Biochemist: The target is a CobQ/CobB/MinD/ParA nucleotide binding domain-containing protein from Burkholderiaceae.

Target sequence: MMFSCSVWSTKGGIGKSTLSVDLASRLALETSQPRTLLVDLDAQQSVRTWAAQAKQCGVTVPFDVAGTDARANEYDIVIYDHAPGLVDVSALKGHVVLMPVLPSFFDAASTIRGEAELRAKGKRVMLLPNRIETNYASDVAFLAGFVGRPFLKKRKAYQATIARGLSIYSDKTGIRGLKAARVEFDRAVDALIDVAAA

Starting nanobody: QVQLVETGGGLVQPGGSLRLSCTASGFYFNLHAMHWVRQAPGKGLEWLSGIGDGGGDTFYADSVKGRFTISRDNAKNTLYLQMNSLQPDDTAVYFCAKARGISNPTEMGYWGQGTQVTVSS

Predicted complex (target, then binder):
């Protein structure tokens, strides 16, 4: 296993599973075609439900989905989609922990405490602001804590793809805005890979 | 921290060959495109060759096409440049370069210290 990431948040509804799907898709589509596993550890089975929808619609998924990491040694890349609110550090097996955070100072406070706890236990962590609306002064003020770091805008492309068993990297979808979503998500993936290697 | 260490330079006669190596650490080598560049005395940097993360996609500047071969061994985190038919104007410091990110394979972001190649009678 060359690379692994734990996608985790302190609360639900932050877009965690969408990020997990798009991350696994981006990495699986590298020209080296690394064998990629997305492990669905969430009791609501959001990723497995998405995978079932993709299969039902005849969509080719460039990675494998499982409910366990029992076969993780057969893969070059493993992404863990964790249940929200998990604070047991031993369960976060990824080389890096990716934590989406919404542009709300109250919501961000629990995420920042979670980040500090993980760092105190030696985990590599990247916070990723999500659903940012750059035309709102409060969201721009929130980004002052993330100067020079990637963030994801609130884009219909993320929800429209996930709702159809697709990712932002799926071809020939008819969905608008995929290019812009890919540009910003690529930056986040580059930063994530750098954080994991540090 | 990204580290790139070039070796294999030296003095060679015109028409000769050298093989350069670059050992990489501090990043996921297998996910990044890699490049060779050189700097001749008193000149700017010249891009020579690039290779994709899987090793199958190779690219060359016209000045070295047919004489130089880029390759990589992902198991050893090592990039290579086989240089044949060397001429005096190939004299330069040769640098290994890492792509800026996995999504920016043609943009170079990190460089090694270089290895001197001198082609002289």

Every structure and effect on binding here is computed, not measured.

The first mutant is N104S, numbering sequentially along each chain. In the binder's CDR3, N104 only grazes target D190. True or false: this mutant binds less tightly than the start.

Structural biologist: True, far less tightly by prediction, and no reliable binding pose emerges. That faint contact doesn't explain so large a loss. The start remains the running best.

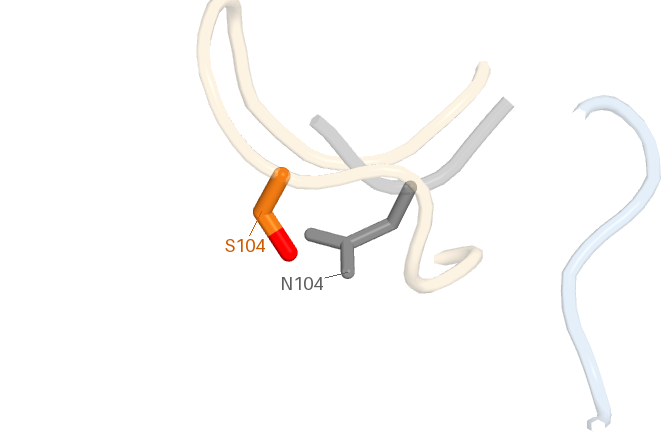
Close-up of N104S, old side chain gray and new orange, with no target residues (blue elsewhere) drawn. In every panel, a dashed line is a polar contact in that particular model; the text goes by what most predictions agree on, which may be fewer bonds.

Biochemist: D53W+N104D changes N104 again, along with D53 in CDR2, which hydrogen-bonds to target T31 and S32 beside the like-charged E30. Which way does affinity shift?

Structural biologist: Sharply downward in the prediction, with no dependable pose. Tryptophan may be too bulky for that polar spot, but either swap could be responsible.

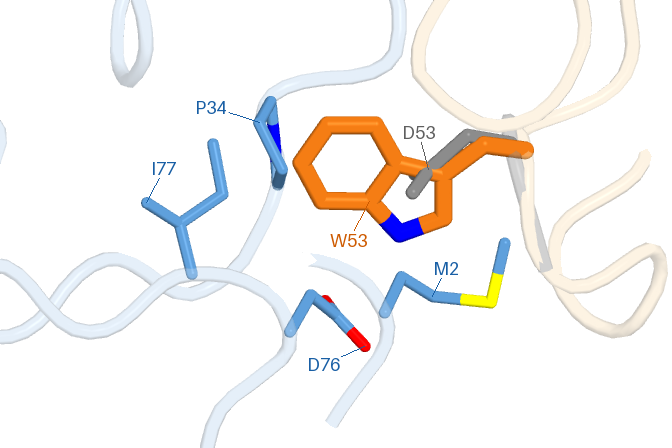
Close-up of D53W with target M2, P34, D76 and I77.

Biochemist: In N30H+G101S, binder N30 starts against target M2, while binder G101 brushes target D190. Better, worse or the same?

Structural biologist: Predicted to be far worse, and its placement is uncertain. Losing glycine may restrict the CDR3 backbone, though neither swap appears alone.

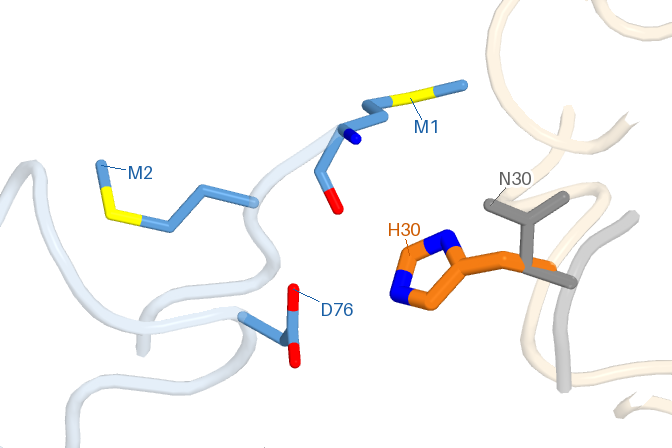
Close-up of N30H with target M1, M2 and D76.

Biochemist: D57L+N104R replaces residues that lightly touch target T31 and D190, respectively. Is it enhancing, neutral or detrimental?

Structural biologist: Strongly detrimental, as modelled, with no convincing pose. Every mutant lacking N104 fares badly, so that asparagine may help shape CDR3.

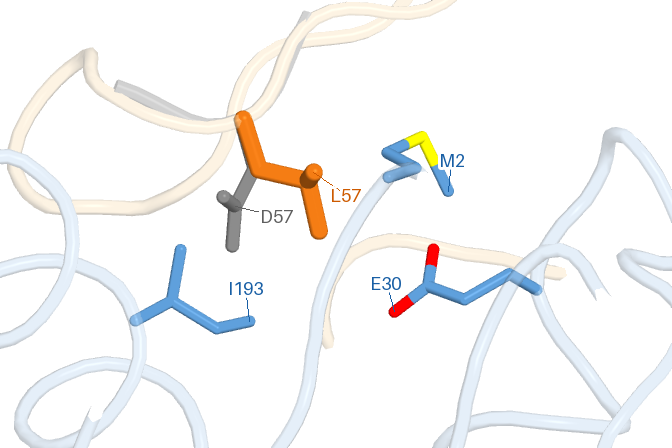
Close-up of D57L with target M2, E30 and I193.

Biochemist: Take I102Y+S103E. Binder I102 rests against target E30 and I193, and binder S103 against target D186. Both hydrogen-bond to target R26 and D190, I102 through its backbone. True or false: binding weakens.

Structural biologist: True, predicted binding falls steeply and the pose is unreliable. Glutamate could repel the target's two aspartates, and tyrosine may not fit.

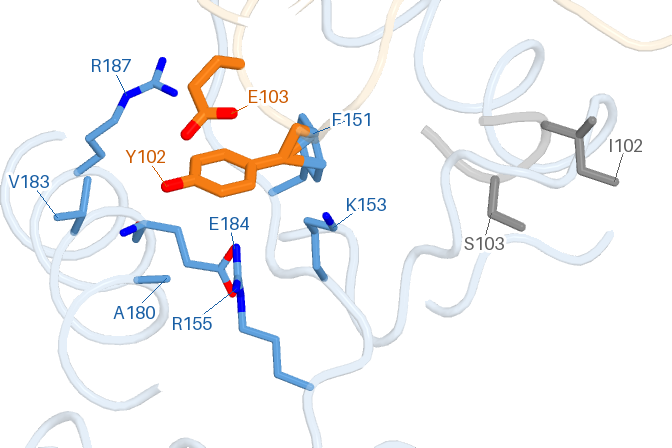
Close-up of I102Y+S103E with target residues including F151, K153, E184 and R187.

Biochemist: L31Q changes a CDR1 leucine lying against target M2 and I193. Predict the direction of affinity.

Structural biologist: Downward; a large drop is expected, with no settled pose. A polar amide probably suits these greasy neighbours poorly.

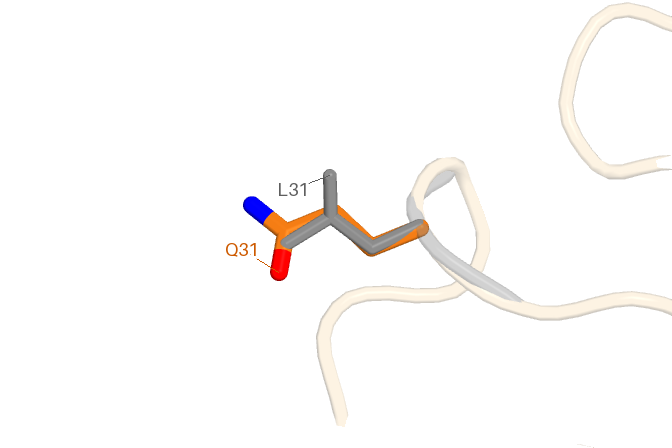
Close-up of the binder's L31Q swap.

Biochemist: With D53Y+G54N, binder D53 starts hydrogen-bonded to target T31 and S32, which binder G54 just skims. Is it better, worse or the same as the running best?

Structural biologist: Much worse by prediction, without a trustworthy pose. Two larger side chains may crowd this CDR2 turn, though their effects can't be separated.

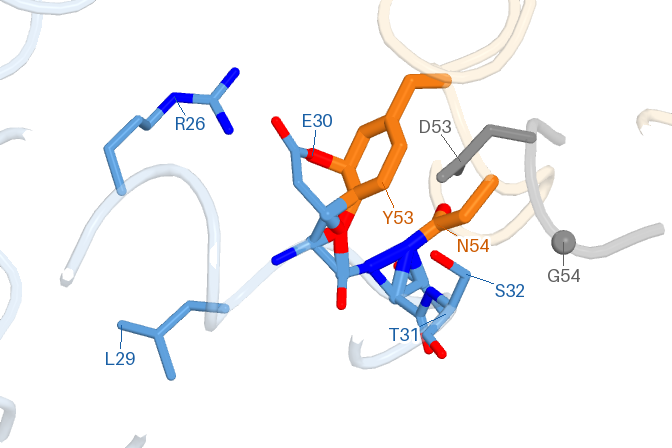
Close-up of D53Y+G54N with target R26, L29, E30, T31 and S32.

Biochemist: I102R replaces the isoleucine that contacts target E30 and I193. How would you classify its effect?

Structural biologist: Highly detrimental to computed affinity, with no clear pose. Arginine could in principle pair with target E30, but the spot seems to prefer isoleucine's nonpolar shape.

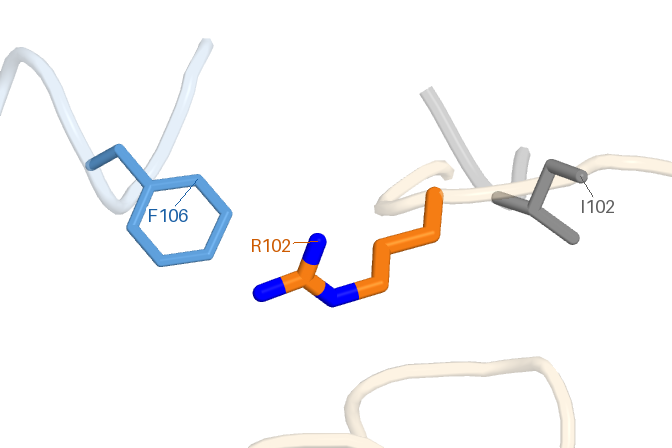
Close-up of I102R with target F106.

Biochemist: D57G removes a CDR2 side chain that scarcely reaches target T31. True or false: the mutant binds less tightly.

Structural biologist: True, it is predicted to bind less tightly. Binder G57 makes no lasting contact, although binder D53 now leans on target T31. The contacts don't explain the loss; perhaps glycine loosens the loop.

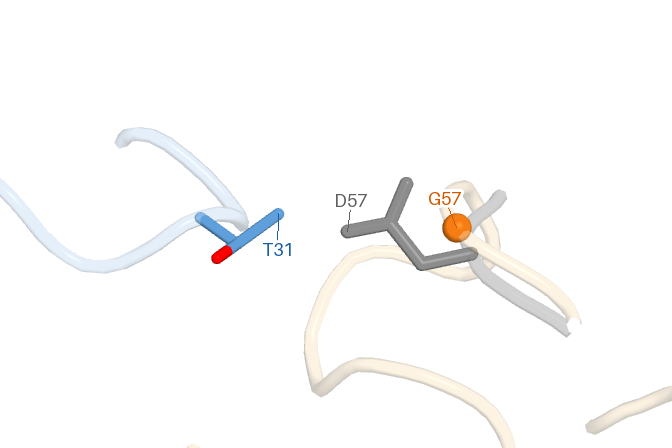
Close-up of D57G with target T31.

Biochemist: G101V+I102V alters the glycine grazing target D190 and the isoleucine whose backbone bonds to target R26 and D190. Where does affinity go?

Structural biologist: Far downward, as computed, and the pose is unresolved. Valine might strain the loop at 101 or reach too little of the target at 102.

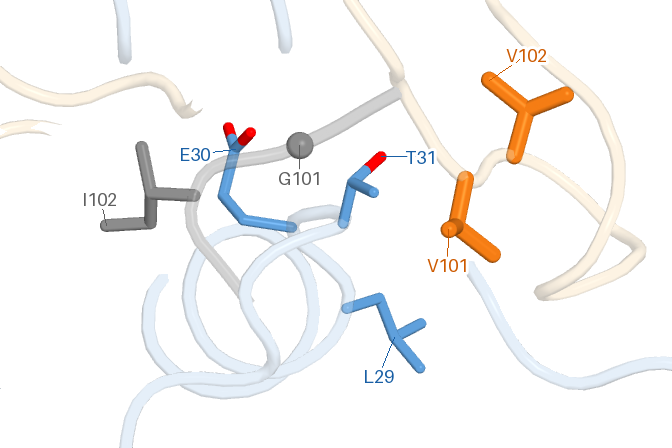
Close-up of G101V+I102V with target L29, E30 and T31.

Biochemist: I102N+S103N puts asparagines at both CDR3 positions bonded to target R26 and D190. Better, worse or the same?

Structural biologist: Far worse in the model, with no credible pose. Losing nonpolar contact with target I193 may matter, as may losing serine's small hydroxyl side chain.

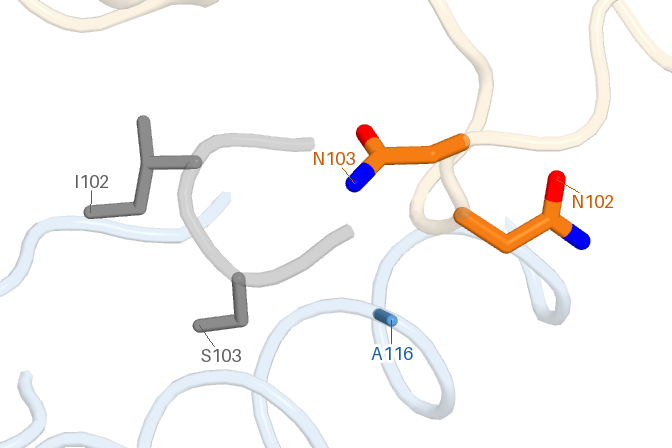
Close-up of I102N+S103N with target A116.

Biochemist: Y28I replaces a CDR1 tyrosine spread across target M2, F3, I193, A196 and A197. Enhancing, neutral or detrimental?

Structural biologist: Neutral; predicted binding is about equal, and the swap isn't kept. Binder I28 retains target M2, F3 and I193 but loses the alanines, suggesting that a smaller hydrophobic residue covers what matters.

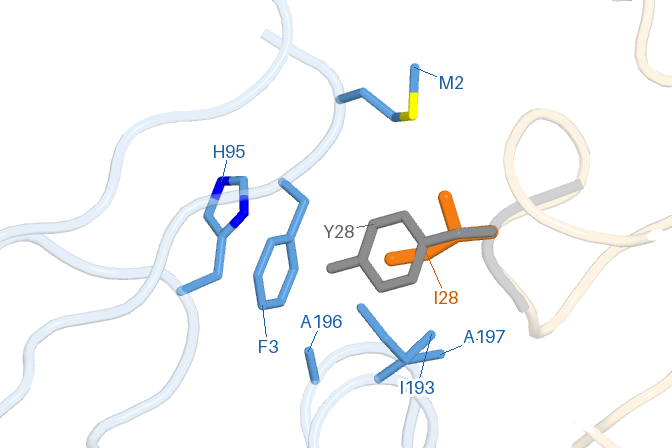
Close-up of Y28I with target M2, F3, H95, I193, A196 and A197.

Biochemist: Y28T+L31Y changes two residues that share target M2 and I193. True or false: it binds less tightly than the running best.

Structural biologist: True, by a wide predicted margin, with no firm placement. Threonine may cover too little of the hydrophobic patch, while tyrosine may overfill leucine's place.

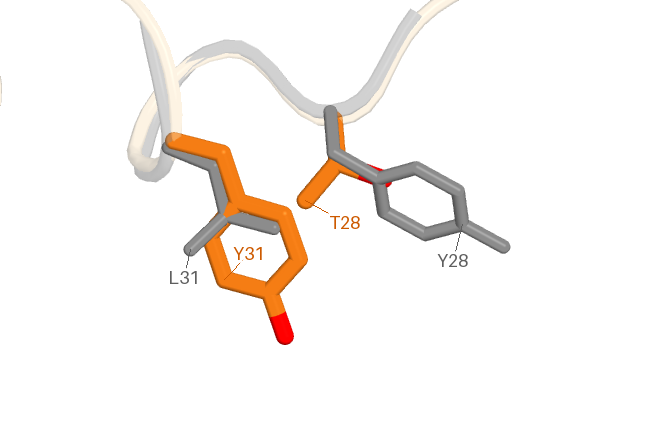
Close-up of the binder's Y28T+L31Y swaps.

Biochemist: Y28M+L31T alters the same pair on that patch. Which direction does affinity take?

Structural biologist: Steeply downward, the prediction says, leaving the pose in doubt. Given L31Q, losing leucine is a plausible cause, but Y28M isn't assessed alone.

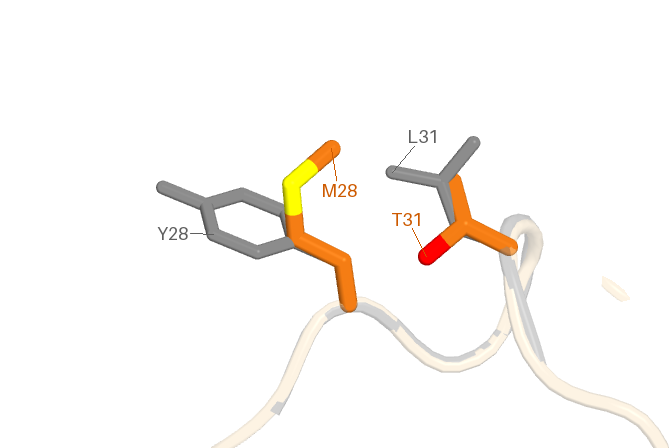
Close-up of the binder's Y28M+L31T swaps.

Biochemist: In D53S+R100K, binder D53 starts near target E30, bonded to T31 and S32, while binder R100 has no persistent target contact. Better, worse or the same?

Structural biologist: Better by prediction, so it becomes the running best. Binder S53 hydrogen-bonds to target E30, T31 and the S32 backbone. The backbones of binder N30 and G54 gain bonds to target S32 and T31, respectively, though binder S103 loses its bond to target R26. Replacing charge repulsion with a hydrogen bond probably helps. Binder K100 still makes no stable contact, but could contribute indirectly.

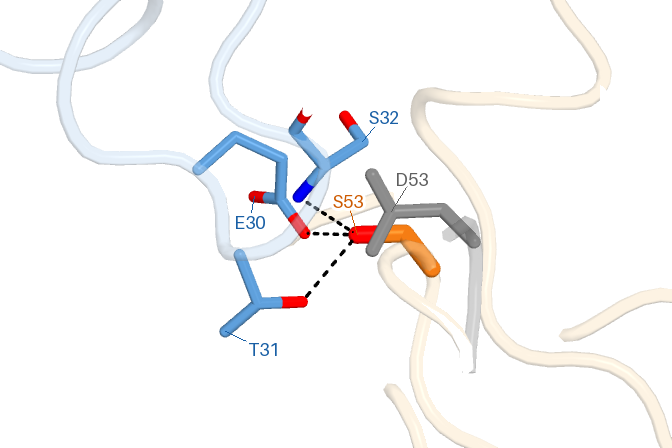
Close-up of D53S with target E30, T31 and S32.

Biochemist: On that background, G52K replaces a CDR2 glycine that brushes target T31. How do you classify it?

Structural biologist: Enhancing, as modelled, and it joins the running best. Binder K52 still only brushes T31, while binder I102 regains contact with target I193. No salt bridge appears, so the benefit may come from a shift in the loops.

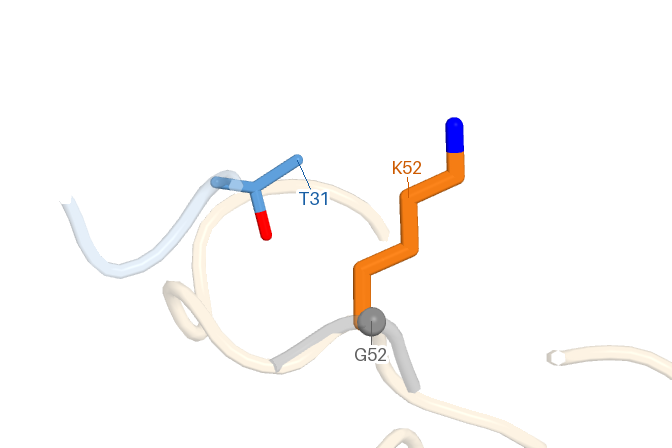
Close-up of G52K with target T31.

Biochemist: Consider N30W+L31H. Binder N30 touches target M2 and bonds through its backbone to target S32; binder L31 now meets target M2, E30 and I193. True or false: binding weakens.

Structural biologist: True, it is expected to weaken greatly, with no reliable pose, so neither swap is kept. Histidine probably replaces leucine's greasy surface poorly, and tryptophan may add crowding.

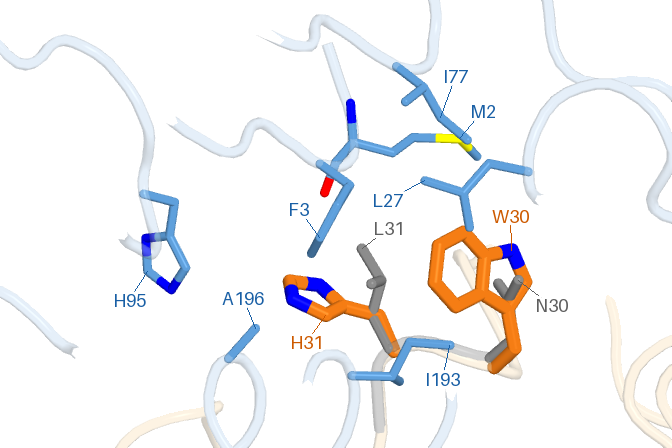
Close-up of N30W+L31H with target residues including M2, F3, L27 and I193.

Biochemist: Which design is best overall?

Structural biologist: G52K+D53S+R100K, which has a confidently modelled interface and is predicted to bind far better than the start.

Its sequence: QVQLVETGGGLVQPGGSLRLSCTASGFYFNLHAMHWVRQAPGKGLEWLSGIKSGGGDTFYADSVKGRFTISRDNAKNTLYLQMNSLQPDDTAVYFCAKAKGISNPTEMGYWGQGTQVTVSS

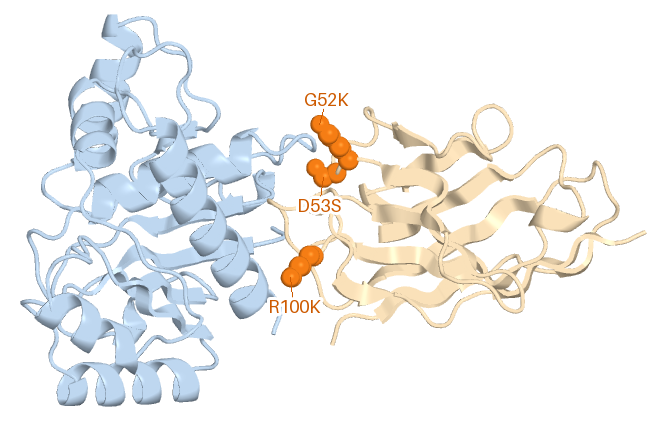
The final complex, target pale blue and binder pale orange, with side chains that differ from the start as orange spheres.

Biochemist: What does this target want from a binder?

Structural biologist: The predictions favor hydrophobic cover over target M2, F3 and I193, with leucine at binder position 31 and tyrosine or isoleucine at 28. In CDR3 they favor I102, contacting target R26 and I193 while its backbone bonds to R26 and D190, followed by a small hydrogen-bonding S103 at target D190. Beside target E30, T31 and S32, they favor a small, uncharged serine at binder 53, seen only together with K100, and lysine at 52.

They argue against polar replacements at binder 31 or 102, and against N104S and D57G, although those positions hardly meet the target. From paired swaps only, they also caution against aromatic bulk at binder 30 or 53, an acid at 103, and losing the glycines at 54 and 101.